Biochemist: Which surface of the target does this binder cover? The target is the energy transducer TonB from Betaproteobacteria, and the binder is a 69-residue minibinder.

Target: MVDAANCAKPDYPRNAQRNGDTGTVTLALLIGTDGRVADSKVEKSSGFRELDRAAQVGLGLCRFKPATIDGVPQQSWTRMQYLWSLDE

Starting design: MSFAKVRFLDMSDEDWDKAIEAFEKIVEEKGDKLSPEELIERFKEEEEKKGNQNAENLGLVFLMMYQAQ

Co-folded model of the target and the binder:
Amino acid sequence: MVDAANCAKPDYPRNAQRNGDTGTVTLALLIGTDGRVADSKVEKSSGFRELDRAAQVGLGLCRFKPATIDGVPQQSWTRMQYLWSLDE
Amino acid sequence: MSFAKVRFLDMSDEDWDKAIEAFEKIVEEKGDKLSPEELIERFKEEEEKKGNQNAENLGLVFLMMYQAQ
Repeated sequence: MVDAANCAKPDYPRNAQRNGDTGTVTLALLIGTDGRVADSKVEKSSGFRELDRAAQVGLGLCRFKPATIDGVPQQSWTRMQYLWSLDE
Repeated sequence: MSFAKVRFLDMSDEDWDKAIEAFEKIVEEKGDKLSPEELIERFKEEEEKKGNQNAENLGLVFLMMYQAQ
């Protein structure tokens, strides 16, 4: 069952939100065989370090389904984009 | 409303758009009747029937976007 607790939306950093900072960050996430994020890299910055780091932390808490080869879980890199926006 | 806050890049734009359209159709048809979690489970079931191996992870991302509005 999919549950919001497995992949909560990253928290907007308070200073960045106050300053009106926005942007899209591209991350590479290393998904372990247990579905947890074992490592992450900022592949393309949003333009703001605080936003990049917050996306790494928040998405790093997600529990993904790992990739498989012949049904056997495999560690793999997954690329994701996250848009930091201040829309309603 | 747009679901474009987060996206997997390891799938084609076409496959991503199809997944979005599939979820939006379920929301349009049953959004007033089902909880967010139920909508996602229906999406997952339909994508799994199509052989979409990304159904579970797409469900996680779509739930995040849907509940965050």

Structural biologist: It covers an exposed strand, around target Thr78 to Leu83, and the neighbouring loops. Binder residues 5 to 10 run along that strand, making backbone hydrogen bonds, while the binder's third helix rests against target Phe64, Lys65 and Cys7 to Lys9. All these interfaces are modelled, and every effect on binding is predicted from them rather than measured. Each trial edits the best binder so far, called the reference.

Biochemist: Will the target be bound less tightly after Leu60Tyr and Leu63Tyr?

Structural biologist: Yes, less tightly, by prediction. Both sit in the third helix, where Leu60 rests on target Phe64 and Leu63 grazes target Val2. The variant has no reliable placement on TonB. Two bulky rings may crowd this face, but their effects can't be separated.

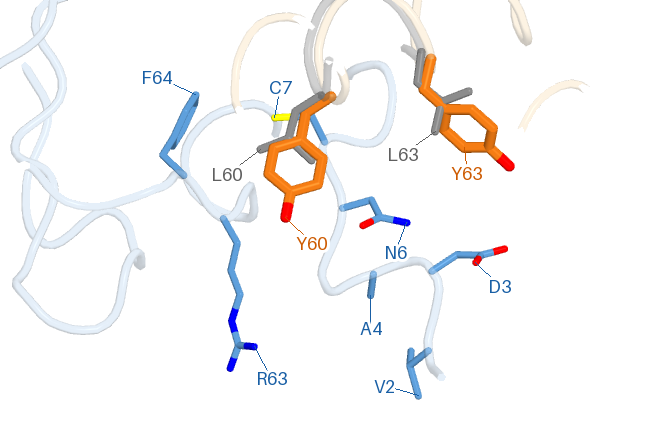
Leu60Tyr and Leu63Tyr, with old side chains gray, new ones orange, and target residues, including Val2 and Phe64, blue. The close-ups each come from a single predicted structure, whose polar contacts are dashed; the text counts only contacts that most of the models share.

Biochemist: Would Ala4Val, Leu9Gln and Asp10Gln likely compromise the binder's hold?

Structural biologist: Yes, the predicted hold is far weaker, and the bound arrangement becomes uncertain. In the reference, loop residue Leu9 lies across target Arg79, Met80 and Gln81, Asp10 hydrogen-bonds to the backbone of that arginine, and Ala4 only brushes target Leu83. Polar glutamine may cover the strand less well than leucine.

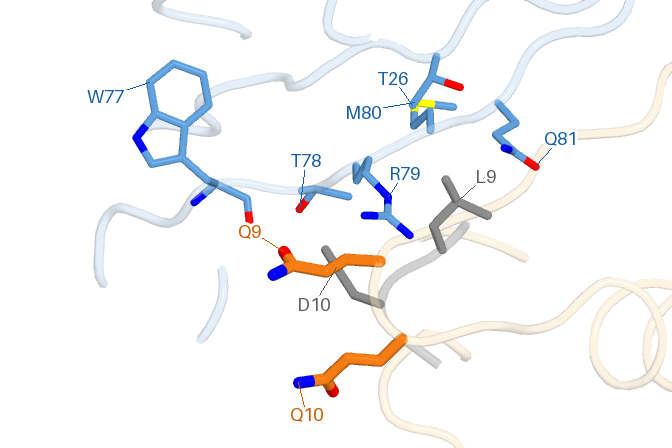
Leu9Gln and Asp10Gln beside target Thr78 to Gln81.

Biochemist: Does the variant with Phe8Ser, Val61Thr and Gln67Leu bind more tightly than the reference?

Structural biologist: No, far less tightly in the prediction, with no dependable pose. Phe8, on the binder's strand, nestles among target Phe64, Thr78 and Met80, and little serine would probably leave that patch unfilled. Val61 hardly reaches target Met80 and Gln67 has no lasting contact, though either edit could contribute.

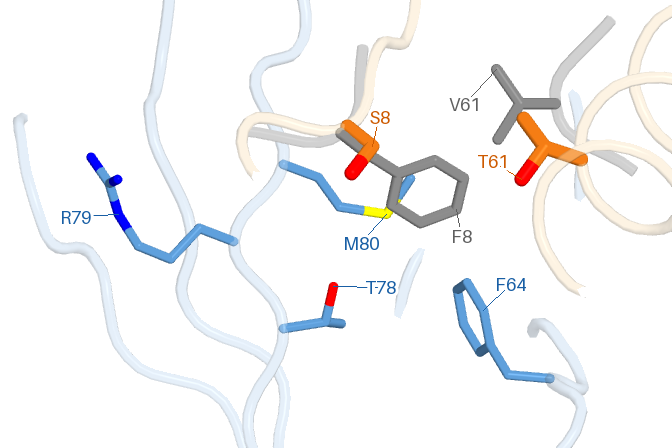
Phe8Ser and Val61Thr with target Phe64, Thr78 and Met80.

Biochemist: Do Phe8Tyr, Ile40Tyr and Leu63Phe favour binding or disfavour it?

Structural biologist: They are predicted to disfavour it. Tyr40, in the second helix, gains contact with target Val2, and Phe63 meets target Val2 and Ala4. However, Tyr8 keeps only target Met80, losing Phe64 and Thr78. Its hydroxyl may suit that largely nonpolar site poorly enough to outweigh the gains.

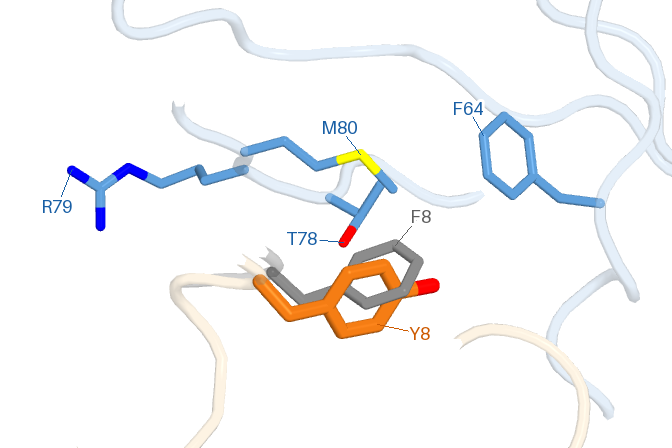
Phe8Tyr with target Phe64, Thr78 and Met80.

Biochemist: Hypothetically, would Lys5Val, Val6Phe and Asn57Trp make this binder worse or better?

Structural biologist: Much worse, as computed, and it can't be placed with confidence. Valine cannot reproduce Lys5's salt bridge to target Asp87. Val6 sits against target Tyr82, while Asn57 touches target Phe64 and hydrogen-bonds to the backbone of target Lys65. Large aromatics may overfill those two positions.

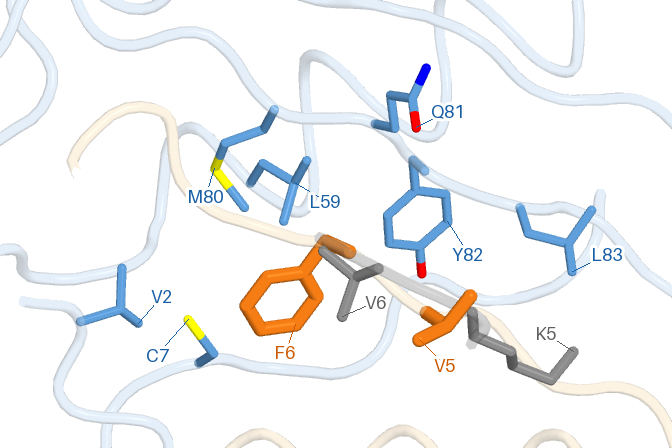
Lys5Val and Val6Phe near target Tyr82 and Leu83.

Biochemist: What's the binding outcome of Lys5Asp, Phe8Pro and Asp10Gly?

Structural biologist: A large predicted reduction, without a trustworthy pose. Asp5 would put a negative charge near target Asp87, and Gly10 removes a side chain lying against target Thr78 and Arg79. Proline gives up Phe8's ring and probably distorts the binder's strand. Any of these could hurt.

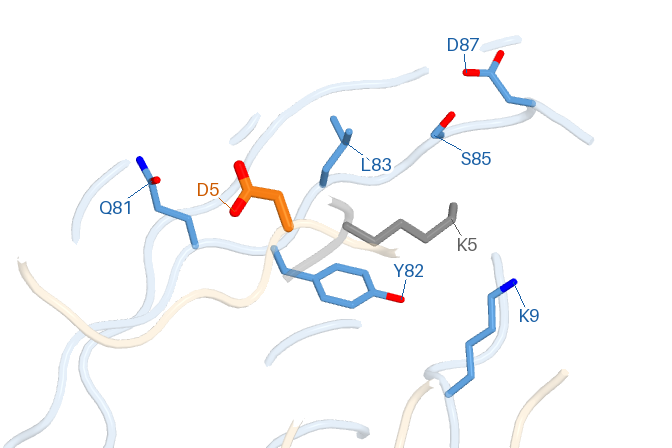
Lys5Asp with target Lys9, Leu83, Ser85 and Asp87.

Biochemist: Will TonB be bound less tightly after Phe8Asp, Leu9Gln and Glu41Asp?

Structural biologist: Yes, far less tightly, the prediction says, and no clear docking emerges. Phe8 and Leu9 both lean on target Met80, and both become polar. Burying aspartate there would mean stripping water from a charge, which is usually costly. Glu41, in the second helix, only skims target Val2 in the reference.

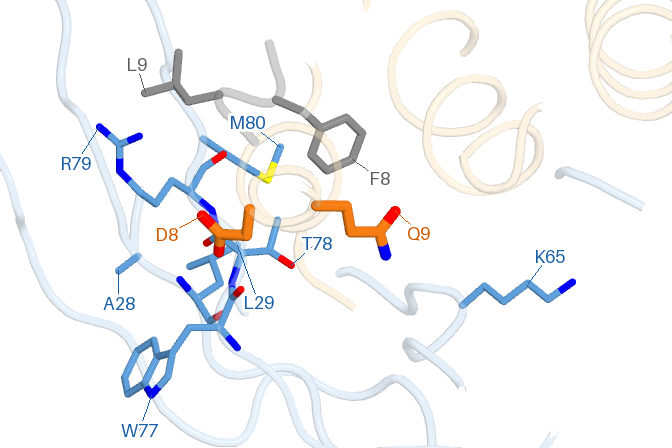
Leu9Gln and Phe8Asp, laid onto the reference pose, near target Thr78 to Met80.

Biochemist: Would Ala4Thr and Leu63Glu likely loosen the binder's grip?

Structural biologist: Yes, a looser grip is expected. Thr4 stays marginal at target Leu83. Glu63 now touches target Ala4, whereas leucine grazed target Val2, but binder Asn57 loses its packing against target Phe64. The new charge may shift the third helix unfavourably.

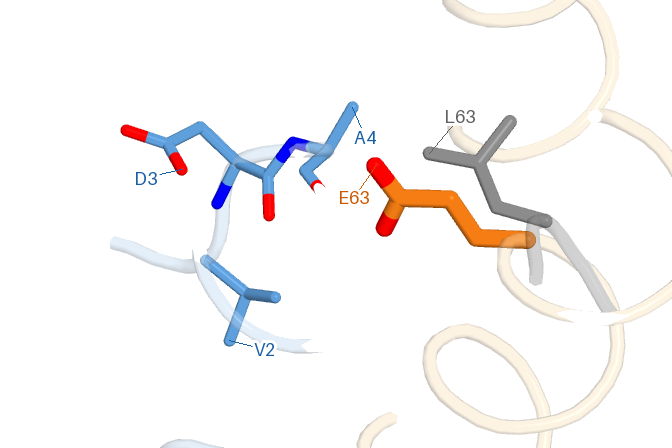
Leu63Glu beside target Val2, Asp3 and Ala4.

Biochemist: Does the Arg7Pro, Phe8Asp and Gly59Arg variant bind more tightly than the reference?

Structural biologist: No, its computed binding is far weaker and its position unresolved. Arg7 pairs backbone to backbone with target Gln81, and proline, lacking an amide hydrogen, is poorly suited to strand pairing. Phe8 again gives way to a charge. Gly59, in the third helix, has no consistent target contact to lose.

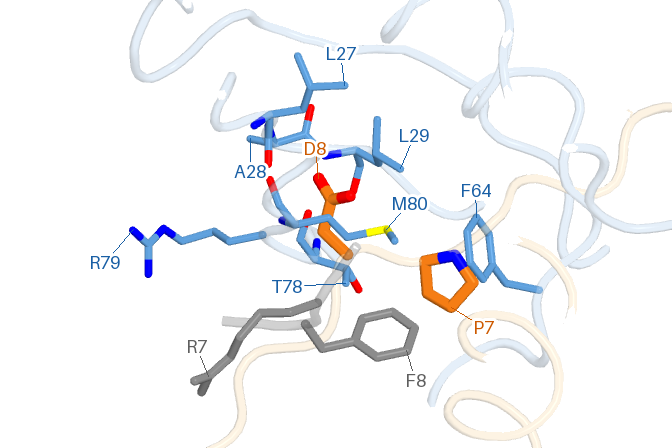
Phe8Asp and Arg7Pro, laid onto the reference pose, near target Phe64 and Met80.

Biochemist: Do Asp10Pro, Glu37Arg and Leu63Ala favour binding or disfavour it?

Structural biologist: They strongly disfavour it in the model, leaving no convincing complex. Glu37 and Leu63 have only glancing contact with target Val2, so suspicion falls on Asp10, whose hydrogen bond to target Arg79 proline would probably remove. The trial doesn't isolate that edit, though.

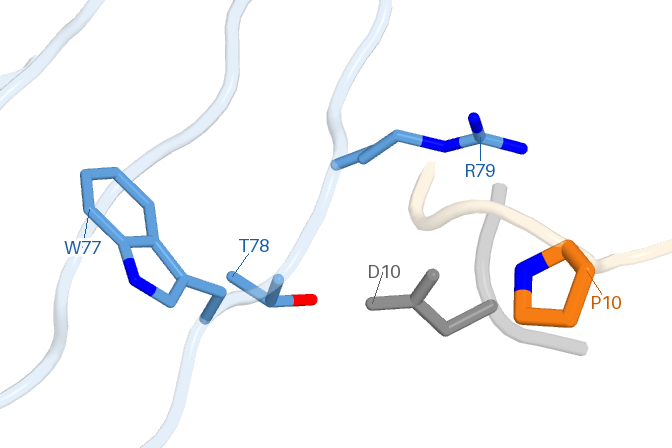
Asp10Pro beside target Trp77, Thr78 and Arg79.

Biochemist: Hypothetically, would Leu9Gln, Lys44Asp and Leu60Phe make binding worse or better?

Structural biologist: Far worse, by prediction, with the pose in doubt. Leu9's nonpolar cover over the target strand goes again, and phenylalanine may be too large where Leu60 meets target Phe64. Lys44 has no steady partner on the target at this stage.

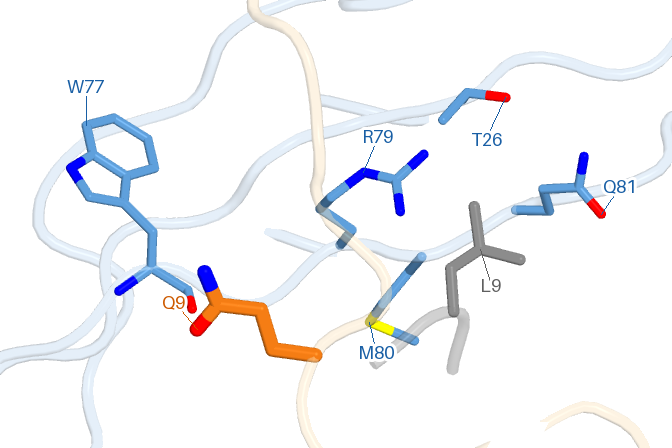
Leu9Gln, laid onto the reference pose, with target Arg79, Met80 and Gln81.

Biochemist: What's the binding outcome of Ala4Tyr with Leu9Asn?

Structural biologist: A large computed reduction, with no reliable new contacts to inspect. Asparagine is about leucine's size but polar, so this fits the glutamine variants in suggesting that position 9 needs a nonpolar side chain. Still, tyrosine adds bulk near target Leu83 and could share the blame.

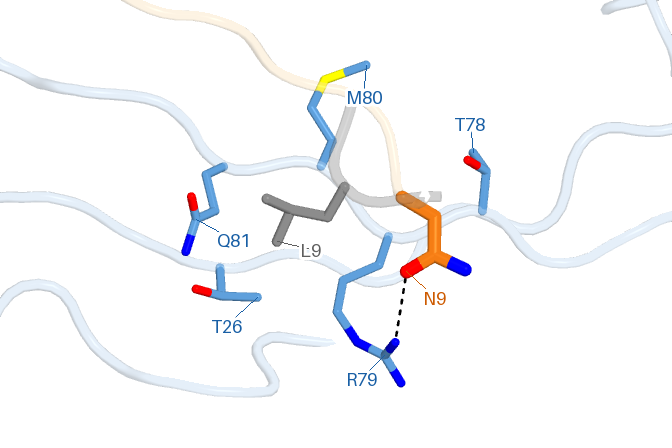
Leu9Asn with target Thr26 and Thr78 to Gln81.

Biochemist: Will the target be bound less tightly after Met1Leu and Ile40Ala?

Structural biologist: No, more tightly, according to the prediction, and this becomes the reference. Binder position 1 makes no lasting contact either way. Ala40 settles against target Val2, which isoleucine did not steadily reach, and binder Leu60 gains that partner too. A smaller side chain may let the target's N-terminus approach the helices, even though binder Glu37 ends up near the similarly charged target Asp3.

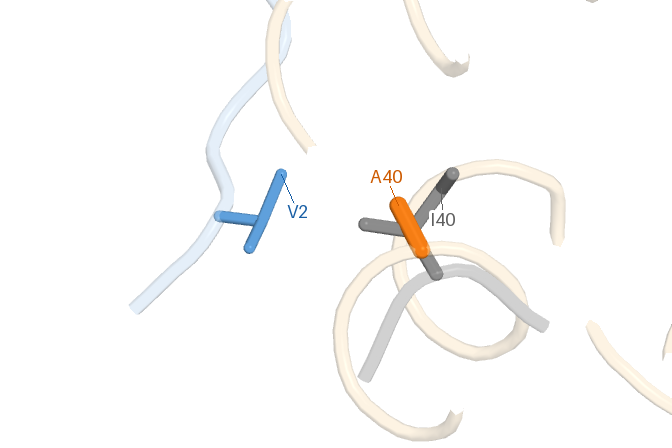
Ile40Ala beside target Val2.

Biochemist: Would adding Ser2Lys, Lys5Leu and Leu60Thr likely compromise the hold?

Structural biologist: Unlikely; the predicted hold tightens greatly, and all three edits join the reference. Leu5 keeps the backbone hydrogen bond to target Leu83 and lies against target Lys9, where lysine had brought two positive charges together. That relief may outweigh losing Lys5's salt bridge, which in the previous reference goes to target Glu88.

Thr60 trades leucine's contacts with target Val2 and Phe64 for packing and a hydrogen bond with target Asn6, a natural partner for a hydroxyl. Lys2 finds no stable contact, and binder Ala68 leaves target Lys9. No single edit can take the credit.

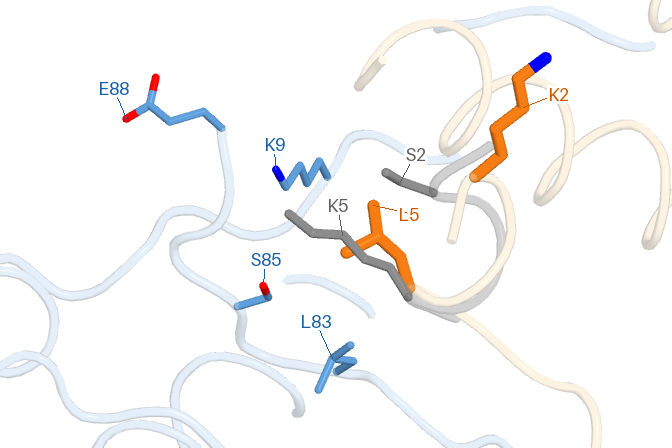
Lys5Leu and Ser2Lys with target Lys9, Leu83, Ser85 and Glu88.

Biochemist: Does the Asp10Gly and Gly59Ala variant bind more tightly than this new reference?

Structural biologist: No, far less tightly, as modelled. Gly10 loses the hydrogen bond to target Arg79's backbone and scarcely reaches that residue. Ala59 makes fuller contact with target Val2, but binder Thr60 loses its packing against target Asn6. Either a slacker loop or a nudged helix could explain it.

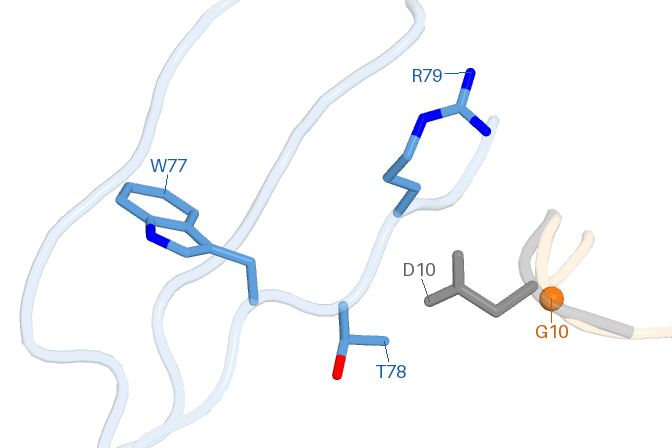
Asp10Gly beside target Trp77, Thr78 and Arg79.

Biochemist: Do Val6Tyr, Asp10Gln and Ala40Met favour binding or disfavour it?

Structural biologist: They are expected to disfavour it heavily, and no credible pose remains. Each enlarges an interface residue: Val6 against target Tyr82, Asp10 at target Arg79, and Ala40 against target Val2. Crowding is a plausible cause.

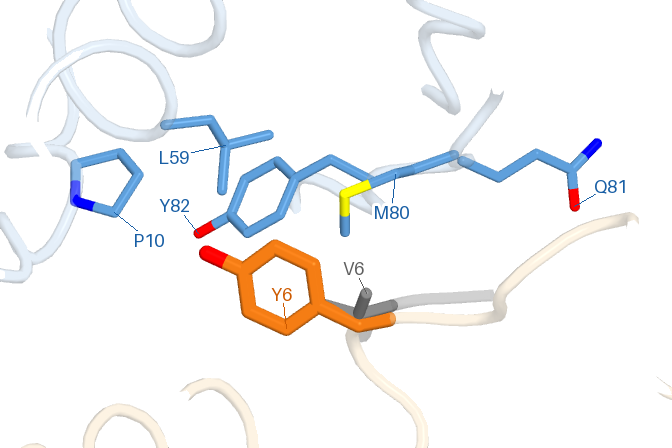
Val6Tyr near target Pro10, Leu59 and Tyr82.

Biochemist: Hypothetically, would Ala4Trp, Asn57Met and Val61Met make this binder worse or better?

Structural biologist: Much worse in the prediction, with its placement uncertain. Methionine lacks the amide with which Asn57 probably holds the backbone of target Lys65. Ala4 and Val61 only brush target Leu83 and Phe64, respectively, but light contact needn't mean room for larger residues.

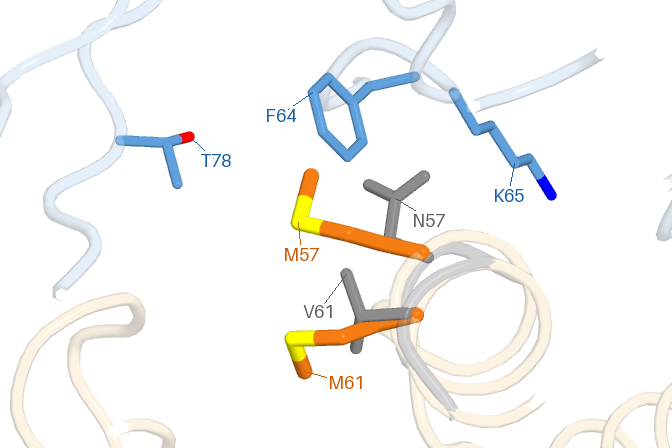
Asn57Met and Val61Met, laid onto the reference pose, with target Phe64, Lys65 and Thr78.

Biochemist: Which design is best overall?

Structural biologist: The one carrying Met1Leu, Ser2Lys, Lys5Leu, Ile40Ala and Leu60Thr. It is predicted to bind far better than the start, through a confidently modelled interface.

Final design: LKFALVRFLDMSDEDWDKAIEAFEKIVEEKGDKLSPEELAERFKEEEEKKGNQNAENLGTVFLMMYQAQ

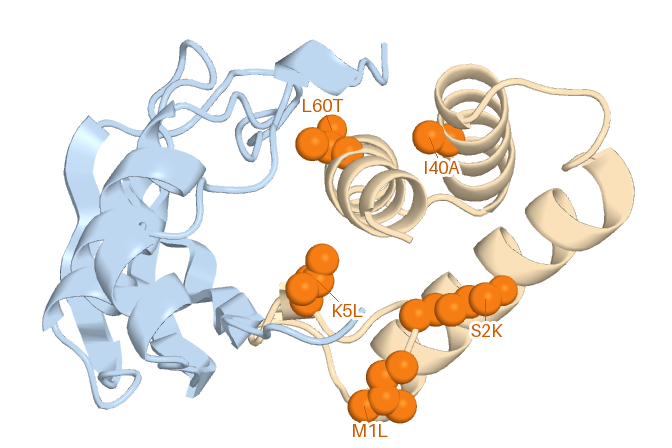
The whole final complex, with the target pale blue, the binder pale orange, and side chains that differ from the start as orange spheres.

Biochemist: So what does this target want from a binder?

Structural biologist: The predictions favour an intact strand pairing, with binder positions 5, 7 and 9 bonded to the backbone of target Leu83, Gln81 and Arg79. Along it they favour leucine at 5 beside target Lys9, compact valine at 6, phenylalanine at 8 against target Met80, leucine at 9 and hydrogen-bonding aspartate at 10. On the helices they favour small alanine at 40 for target Val2, asparagine at 57 for target Lys65, and threonine at 60 for target Asn6.

They disfavour proline in the pairing segment, polar replacements at 8 or 9, losing Asp10, and added bulk at 6, 57 or 60. Because the edits come in groups, each of these preferences remains an inference.